Client: The target is a type 11 methyltransferase from Cystobacterineae, possibly just one domain of it: MSSPAETYLRDFHRRLPGVTSREFGGAPVWRNGEGHPSSYSLLESEVPRGEAPLVVLDLACGDGHLLELLARRHQRGLSLLGIDLSEHELAAARTRLKDAATLTHGRAQSLPYPEASVDLVLSHLAFMLMDDVETVLSELRRVLKPTGRVSMVIGGGPLRNEAFDQYLRLLRPVLATTPNAPLPLGDPRVRTSEGLAELFRDFTELHIQNLEVQGDGPPELVWDSLTRTYDADRLSESARDALEADFLRAVEPLRLADGTLPFRWSMRQVTATRP

The starting design is a 67-residue minibinder: MTEKEIEDRMVDAYQRALDEDGKSPSKRRAVLKDMMEEYAAENPGLADQLRPVYRSAITRAWRRLYK

The predicted pose of the binder on its target:
Amino acid sequence: MSSPAETYLRDFHRRLPGVTSREFGGAPVWRNGEGHPSSYSLLESEVPRGEAPLVVLDLACGDGHLLELLARRHQRGLSLLGIDLSEHELAAARTRLKDAATLTHGRAQSLPYPEASVDLVLSHLAFMLMDDVETVLSELRRVLKPTGRVSMVIGGGPLRNEAFDQYLRLLRPVLATTPNAPLPLGDPRVRTSEGLAELFRDFTELHIQNLEVQGDGPPELVWDSLTRTYDADRLSESARDALEADFLRAVEPLRLADGTLPFRWSMRQVTATRP
Amino acid sequence: MTEKEIEDRMVDAYQRALDEDGKSPSKRRAVLKDMMEEYAAENPGLADQLRPVYRSAITRAWRRLYK
């Protein structure tokens, strides 16, 4: 039943469980120049406080980090749903959340929820990887109540800087000799504001906000973060080791006085309303 | 074991790996990743905290290199 992209993503998250929440769960983010604890906390803040009943779905919930932030509120009216393609990530989520959320193994293209049953859909660093996003959005529109909202964090490659330029310069020749063709992940329309507007044409109040996420650190840790990407996963271990040695040498002049490299990730927060 | 004790051991292990001929950066980090697995098995209540500890240990070791 799984597409090649879905098969790859399930295997990637089996090999690297919790990779996203471990990398970004504690990474400060800036939106409009204001700092926040993480890109997850920005999504968590979309959920109104109060006692009114609210059904919140975490689409592609991974290891349950976002759902845990919501569960820790102990908000009486809040009903938490999560769905993910990866059984390995869900096993971690079930351990983390126990009875705090209803978790389902499934695909975003076929949501096991009734029409007009969900107040808010949240998703963190998943939509840009999904196949058939037209069907995903159709399913989101179906399950959301009228005036319900969706809020997603998407992107988010490195923000361009000198260290990332060195990484790309060194990586491109190595990828050109790699025997496997790149596996296409996601719909390219997700990568631009114009494409997002086309995709979300059946929603209203579309807002796109740029985010910068902290990634500064010693060069070896910046490298470690870069290799947790799908492009780097295409390399053999020996090719990654050789590339790392070259990277560390190339970025040495870029190191700040405290030994760290300046580095940030670029993401976007996309919000919209079901009419 | 405490997080601090684990971190100190990781710093020392990383420093030793830095001194070894032929050990690449990824192999140095692998030593600490193996330690994370061992400590997580021995200390289940600390498992979620070991990656921050790992990152802190590498940062401390790098500070020693660059004074």

Where does it sit?

Consultant: On a mostly helical patch, where the target's acidic E220, D224, D241 and E244 lie beside its nonpolar P218, P219, L221 and L248. Every structure and outcome here comes from computed predictions and comparisons between them, not from measurement.

Client: Take Y to N at position 54, in helix 3, where the tyrosine only grazes target L221 and D224. Would binding remain the same?

Consultant: No, it is predicted to fall sharply, with no reliable placement of the binder. Such light contacts hardly explain that; the ring may support the binder's own fold.

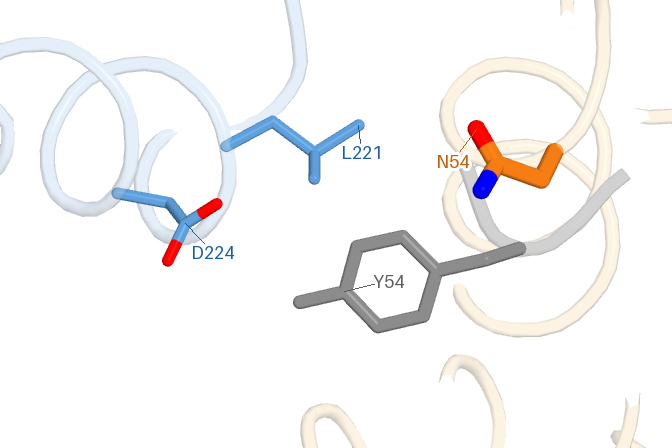
Y to N at position 54, overlaid on the earlier pose, with the old side chain gray, the new orange, and target L221 and D224 blue. Only one of the repeated predictions is pictured each time, with dashes for its possible hydrogen bonds; only those that persist from model to model count as bonds in the text.

Client: In helix 2, binder S26 hydrogen-bonds to target D241. Does S to Y at position 26 weaken binding?

Consultant: Yes, predicted binding is much weaker, and the pose is uncertain. A rigid aromatic ring probably fits poorly among these acids.

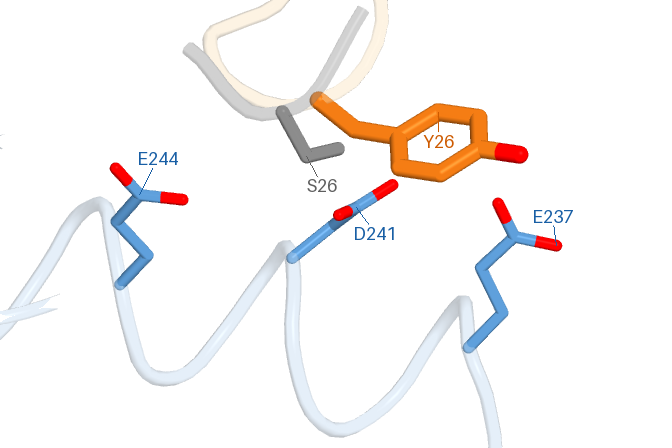
S to Y at position 26, overlaid near target E237, D241 and E244.

Client: Binder R29, in helix 2, salt-bridges target E220, D224 and E244, while Y66, in the binder's tail, hydrogen-bonds to target E252 and R255. Gain, loss or no change from R to H at position 29 with Y to E at position 66?

Consultant: A large predicted loss, without a dependable pose. Histidine is shorter and mostly neutral, so it probably cannot keep those bridges, but either change could be responsible.

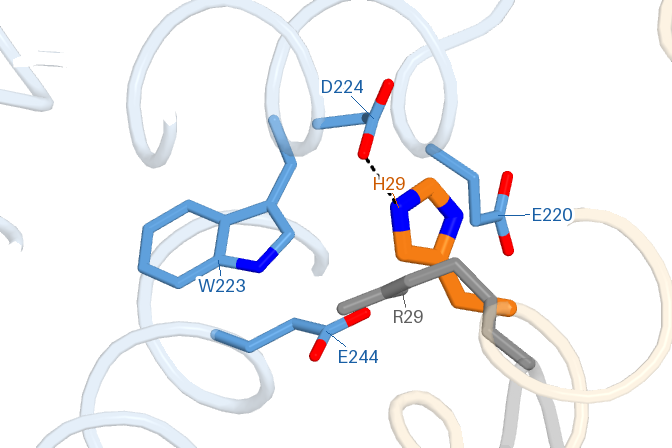
R to H at position 29, near target E220, D224 and E244.

Client: Binder P25, in helix 2, rests against target L248. Which way does P to K at position 25 push binding?

Consultant: Steeply downward in the prediction, leaving no clear docking. Proline may both start the helix and suit the neighbouring leucine better than a long, charged chain does.

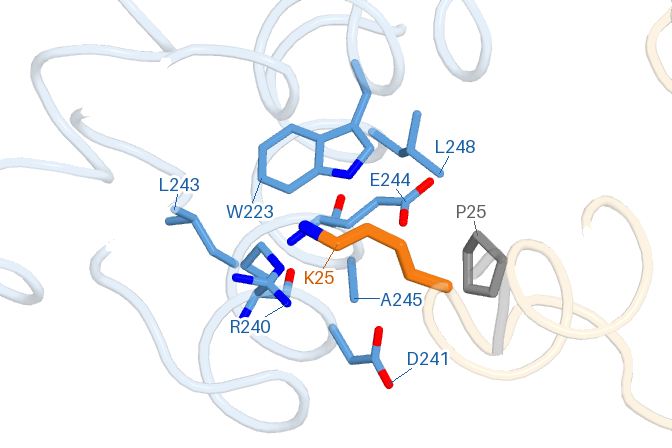
P to K at position 25, overlaid near target W223, E244 and L248.

Client: Combine that change with K to F at position 33, Y to F at position 54 and I to S at position 58. Binder K33 salt-bridges target D224, and binder I58 leans on target L221. The effect?

Consultant: Negative, strongly so, as modelled, and the placement is unreliable. K25 alone already does badly, so the other changes cannot be judged.

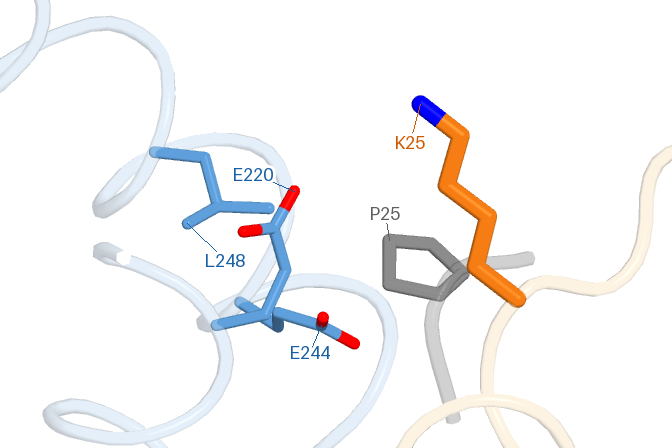
P to K at position 25, near target E220, E244 and L248.

Client: Binder Y14, in helix 1, hydrogen-bonds to target E220. Your verdict on Y to K at position 14, with P to H at position 25 beside target L248?

Consultant: Much looser, by prediction, with no trustworthy pose. Losing the proline may again matter, though the tyrosine's share cannot be separated.

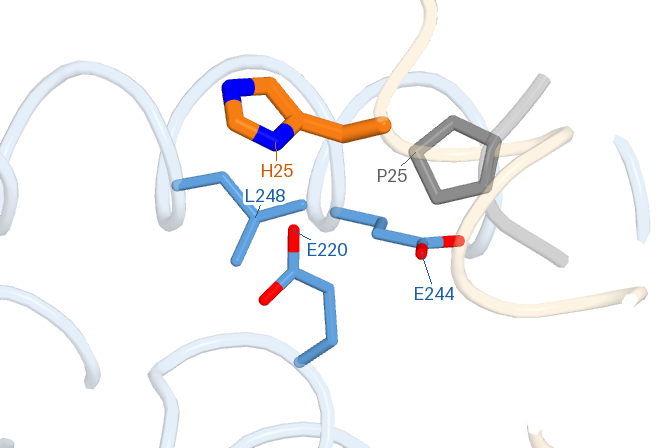
P to H at position 25, near target E220, E244 and L248.

Client: In helix 3, binder R51 touches target R22, salt-bridges its D224 and sits near its R228. Binder T59 touches target P218. With R to Q at position 51 and T to Y at position 59, would binding stay the same?

Consultant: No, it is expected to drop greatly, and the docking is unclear. Glutamine may offer too little surface, or tyrosine may crowd the proline.

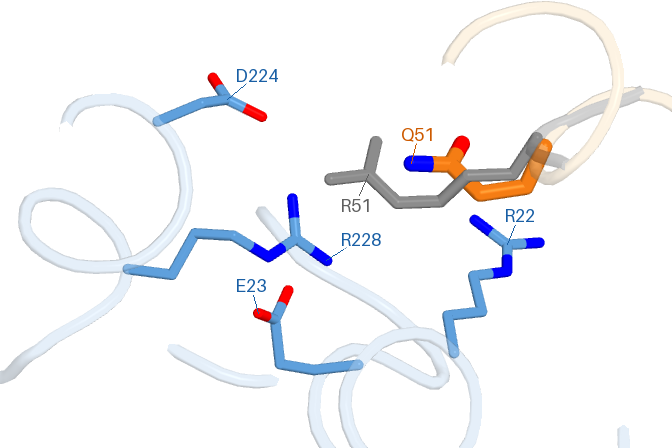
R to Q at position 51, overlaid near target R22, D224 and R228.

Client: Does R to M at position 29, replacing only the arginine among the target's acids, make a weaker binder?

Consultant: Yes, weaker in the prediction, with no settled pose. Methionine keeps much of the length, which suggests that the charge and hydrogen bonding matter.

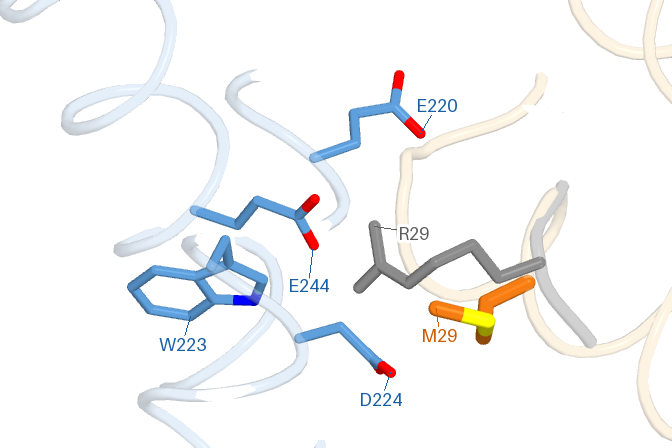
R to M at position 29, overlaid near target E220, D224 and E244.

Client: Back to the pair facing target R22 and P218. Gain, loss or no change from R to H at position 51 with T to G at position 59?

Consultant: A computed loss, and the placement is doubtful. Glycine removes a packing side chain and may loosen the helix, but the histidine could contribute too.

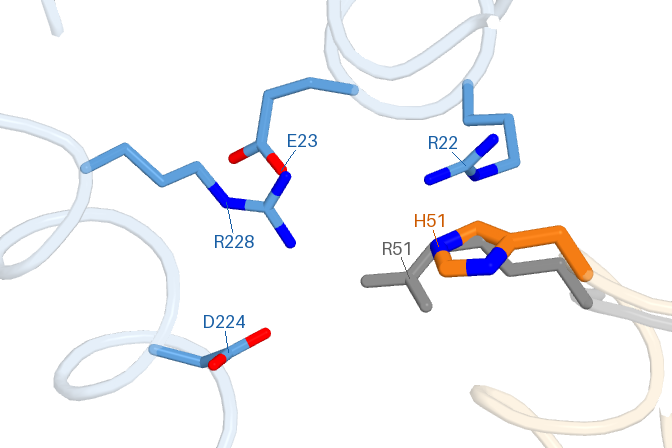
R to H at position 51, near target R22, D224 and R228.

Client: In which direction does R to Y at position 51 alone, beside target R22, D224 and R228, push binding?

Consultant: Upward, as predicted binding goes, so this variant becomes the current lead. Tyrosine lies against target R22 and gives up the salt bridge. A broad, neutral ring probably preserves packing while easing repulsion from the target's arginines.

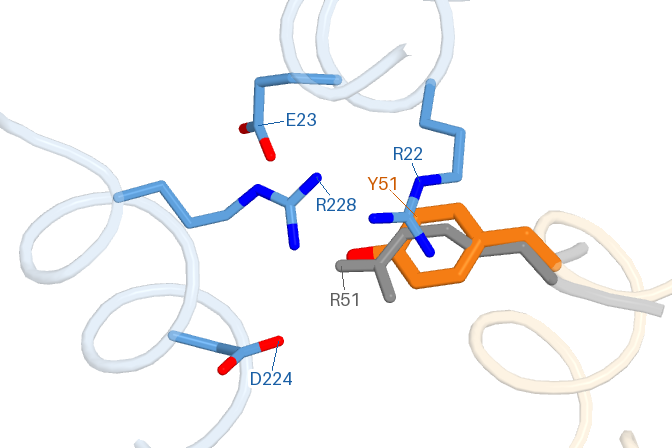
R to Y at position 51, near target R22, D224 and R228.

Client: In that lead, R55 in helix 3 touches target L221, and binder Y66 touches and hydrogen-bonds to target R255. What is the effect of R to K at position 55 with Y to R at position 66?

Consultant: Positive in the prediction, and both are kept. Binder K55 still meets target L221, while binder R66 and now W62 lie against target R255. That tryptophan contact may help, but R66 brings like charges together, so the contacts explain the gain poorly.

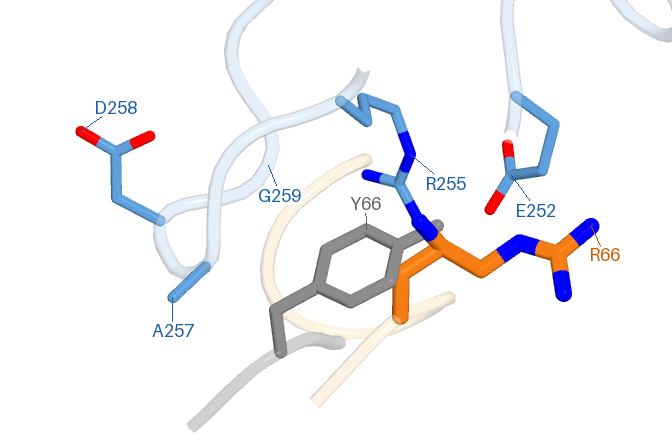
Y to R at position 66, near target E252, R255 and D258.

Client: Now binder P25 meets target E244 and L248, binder Y51 touches target R22 and hydrogen-bonds to its R228, and binder I58 meets target E220 and L221. Binder A61 has no steady partner. Tighter, looser or the same with P to K at position 25, Y to R at position 51, I to S at position 58 and A to L at position 61?

Consultant: Far looser, as modelled, with no credible pose. This repeats an unfavourable lysine and undoes a favourable tyrosine, though no single change can be blamed.

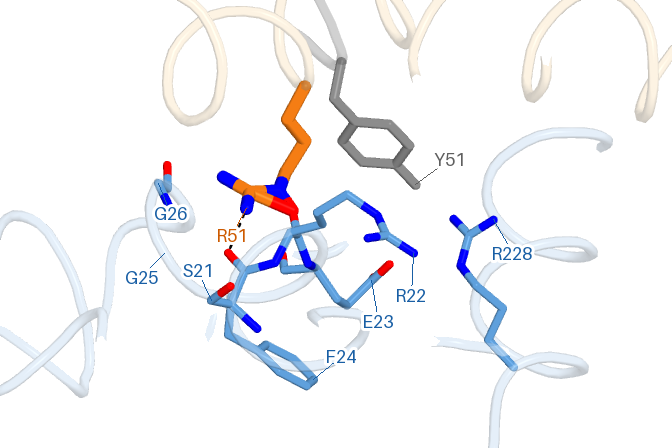
Y to R at position 51, near target R22, E23 and R228.

Client: Binder R29 still bridges target E220, D224 and E244. If R to S at position 29 were the only difference, would binding hold steady?

Consultant: No, predicted binding plunges, and the docking is uncertain. Short, neutral serine presumably cannot stand in for those bridges.

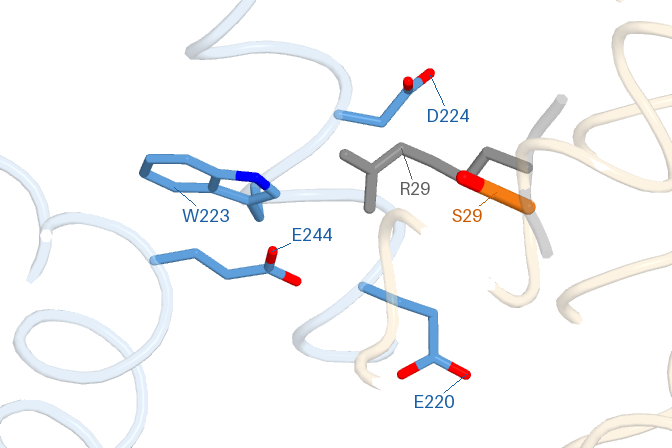
R to S at position 29, near target E220, D224 and E244.

Client: Does S to R at position 26, replacing the serine that hydrogen-bonds to target D241, weaken binding?

Consultant: No, it is predicted to strengthen it, giving a new lead. Arginine salt-bridges target E237 and D241. Unlike tyrosine, it is flexible and positive, which probably suits these acids. Elsewhere, binder W62 gains a backbone hydrogen bond to target R255, and binder R63 reaches target D258.

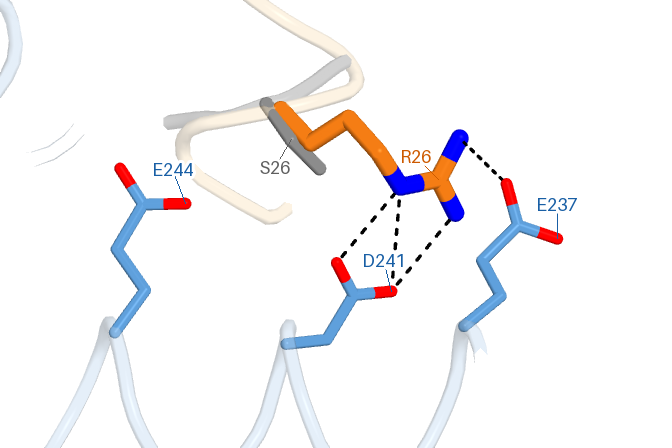
S to R at position 26, near target E237, D241 and E244.

Client: Take L to M at position 18, K to L at position 23, S to I at position 24 and E to D at position 37. Binder S24, in a loop, brushes target D241; the others have no lasting target contact. Gain, loss or no change?

Consultant: A predicted gain, and all four carry forward. Only I24 sits against the target, at D241, but this variant alone cannot assign the credit.

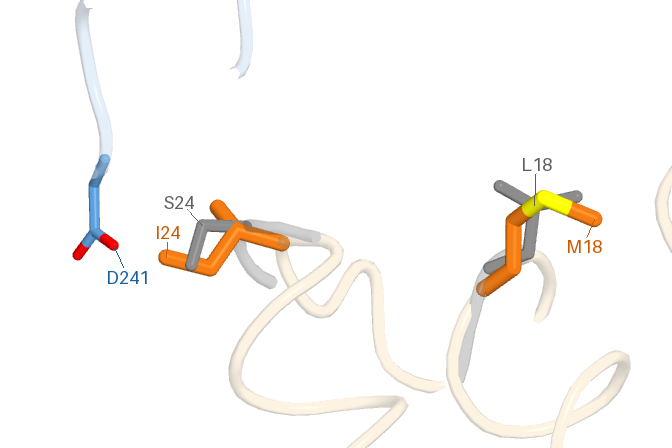
S to I at position 24 and L to M at position 18, with target D241.

Client: Which way does I to S at position 24, reversing just the change facing target D241, push binding?

Consultant: Far downward, in the model. Serine makes no steady contact, binder I58 loses target P218 and E220, and binder W62 loses target L248. In this sequence, isoleucine seems to help seat the wider interface.

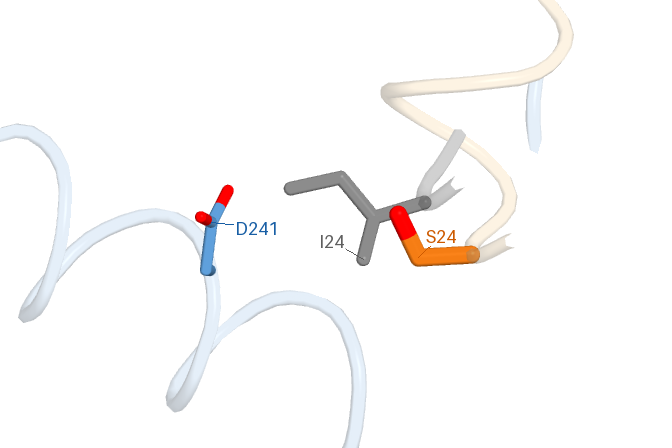
I to S at position 24, near target D241.

Client: Binder W62, in helix 3, covers target P218, P219, E220, L248 and R255, with hydrogen bonds to E220 and R255. What is the effect of W to R at position 62, with I to K at position 24 against target D241?

Consultant: Strongly negative, by prediction. Binder K24 still touches target D241, and binder R62 salt-bridges target E220 and E252, but it abandons the prolines and leucine and lies near positive R255. Other contacts shift, with binder R29 trading target E220 for D224. New bridges probably cannot repay the lost ring packing, although neither change is isolated.

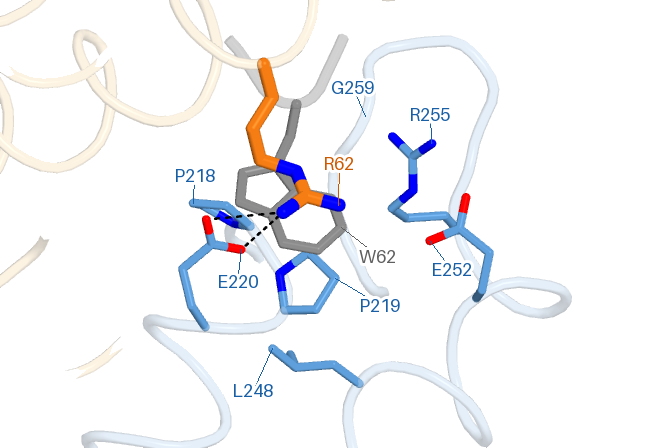
W to R at position 62, near target P218, E220, L248, E252 and R255.

Client: Which design comes out best?

Consultant: The one carrying M18, L23, I24, R26, D37, Y51, K55 and R66. It has a confidently modelled interface and is predicted to bind far better than the start: MTEKEIEDRMVDAYQRAMDEDGLIPRKRRAVLKDMMDEYAAENPGLADQLYPVYKSAITRAWRRLRK

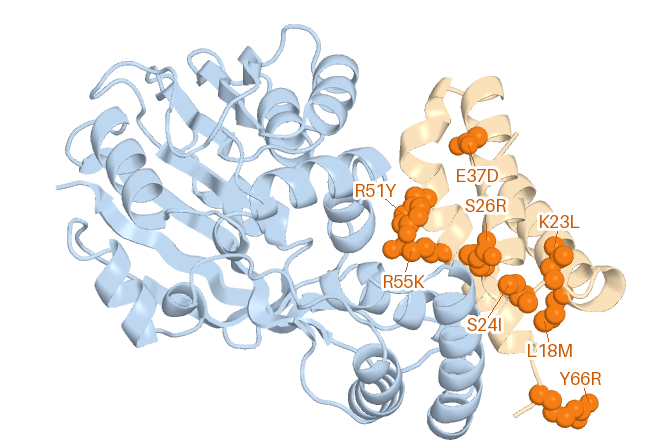
The final complex, with the target pale blue, the binder pale orange and the changed side chains as orange spheres.

Client: So what does this target want from a binder?

Consultant: The predictions favor arginines at binder positions 26 and 29, facing the target's E237, D241, E220 and E244, with isoleucine at 24 and proline at 25 packing alongside. They favor neutral, aromatic tyrosine at 51 beside target R22. The best design also keeps nonpolar I58 and W62 over the target's P218 to L221 stretch, T59 beside them and Y14 on target E220, though none of these is changed in isolation.

They argue against removing the charge at 29, or placing serine at 24, lysine at 25, tyrosine at 26 or asparagine at 54. Positive charge appears useful only where it reaches an acid without displacing good packing or crowding the target's own arginines, with R66 an unexplained exception.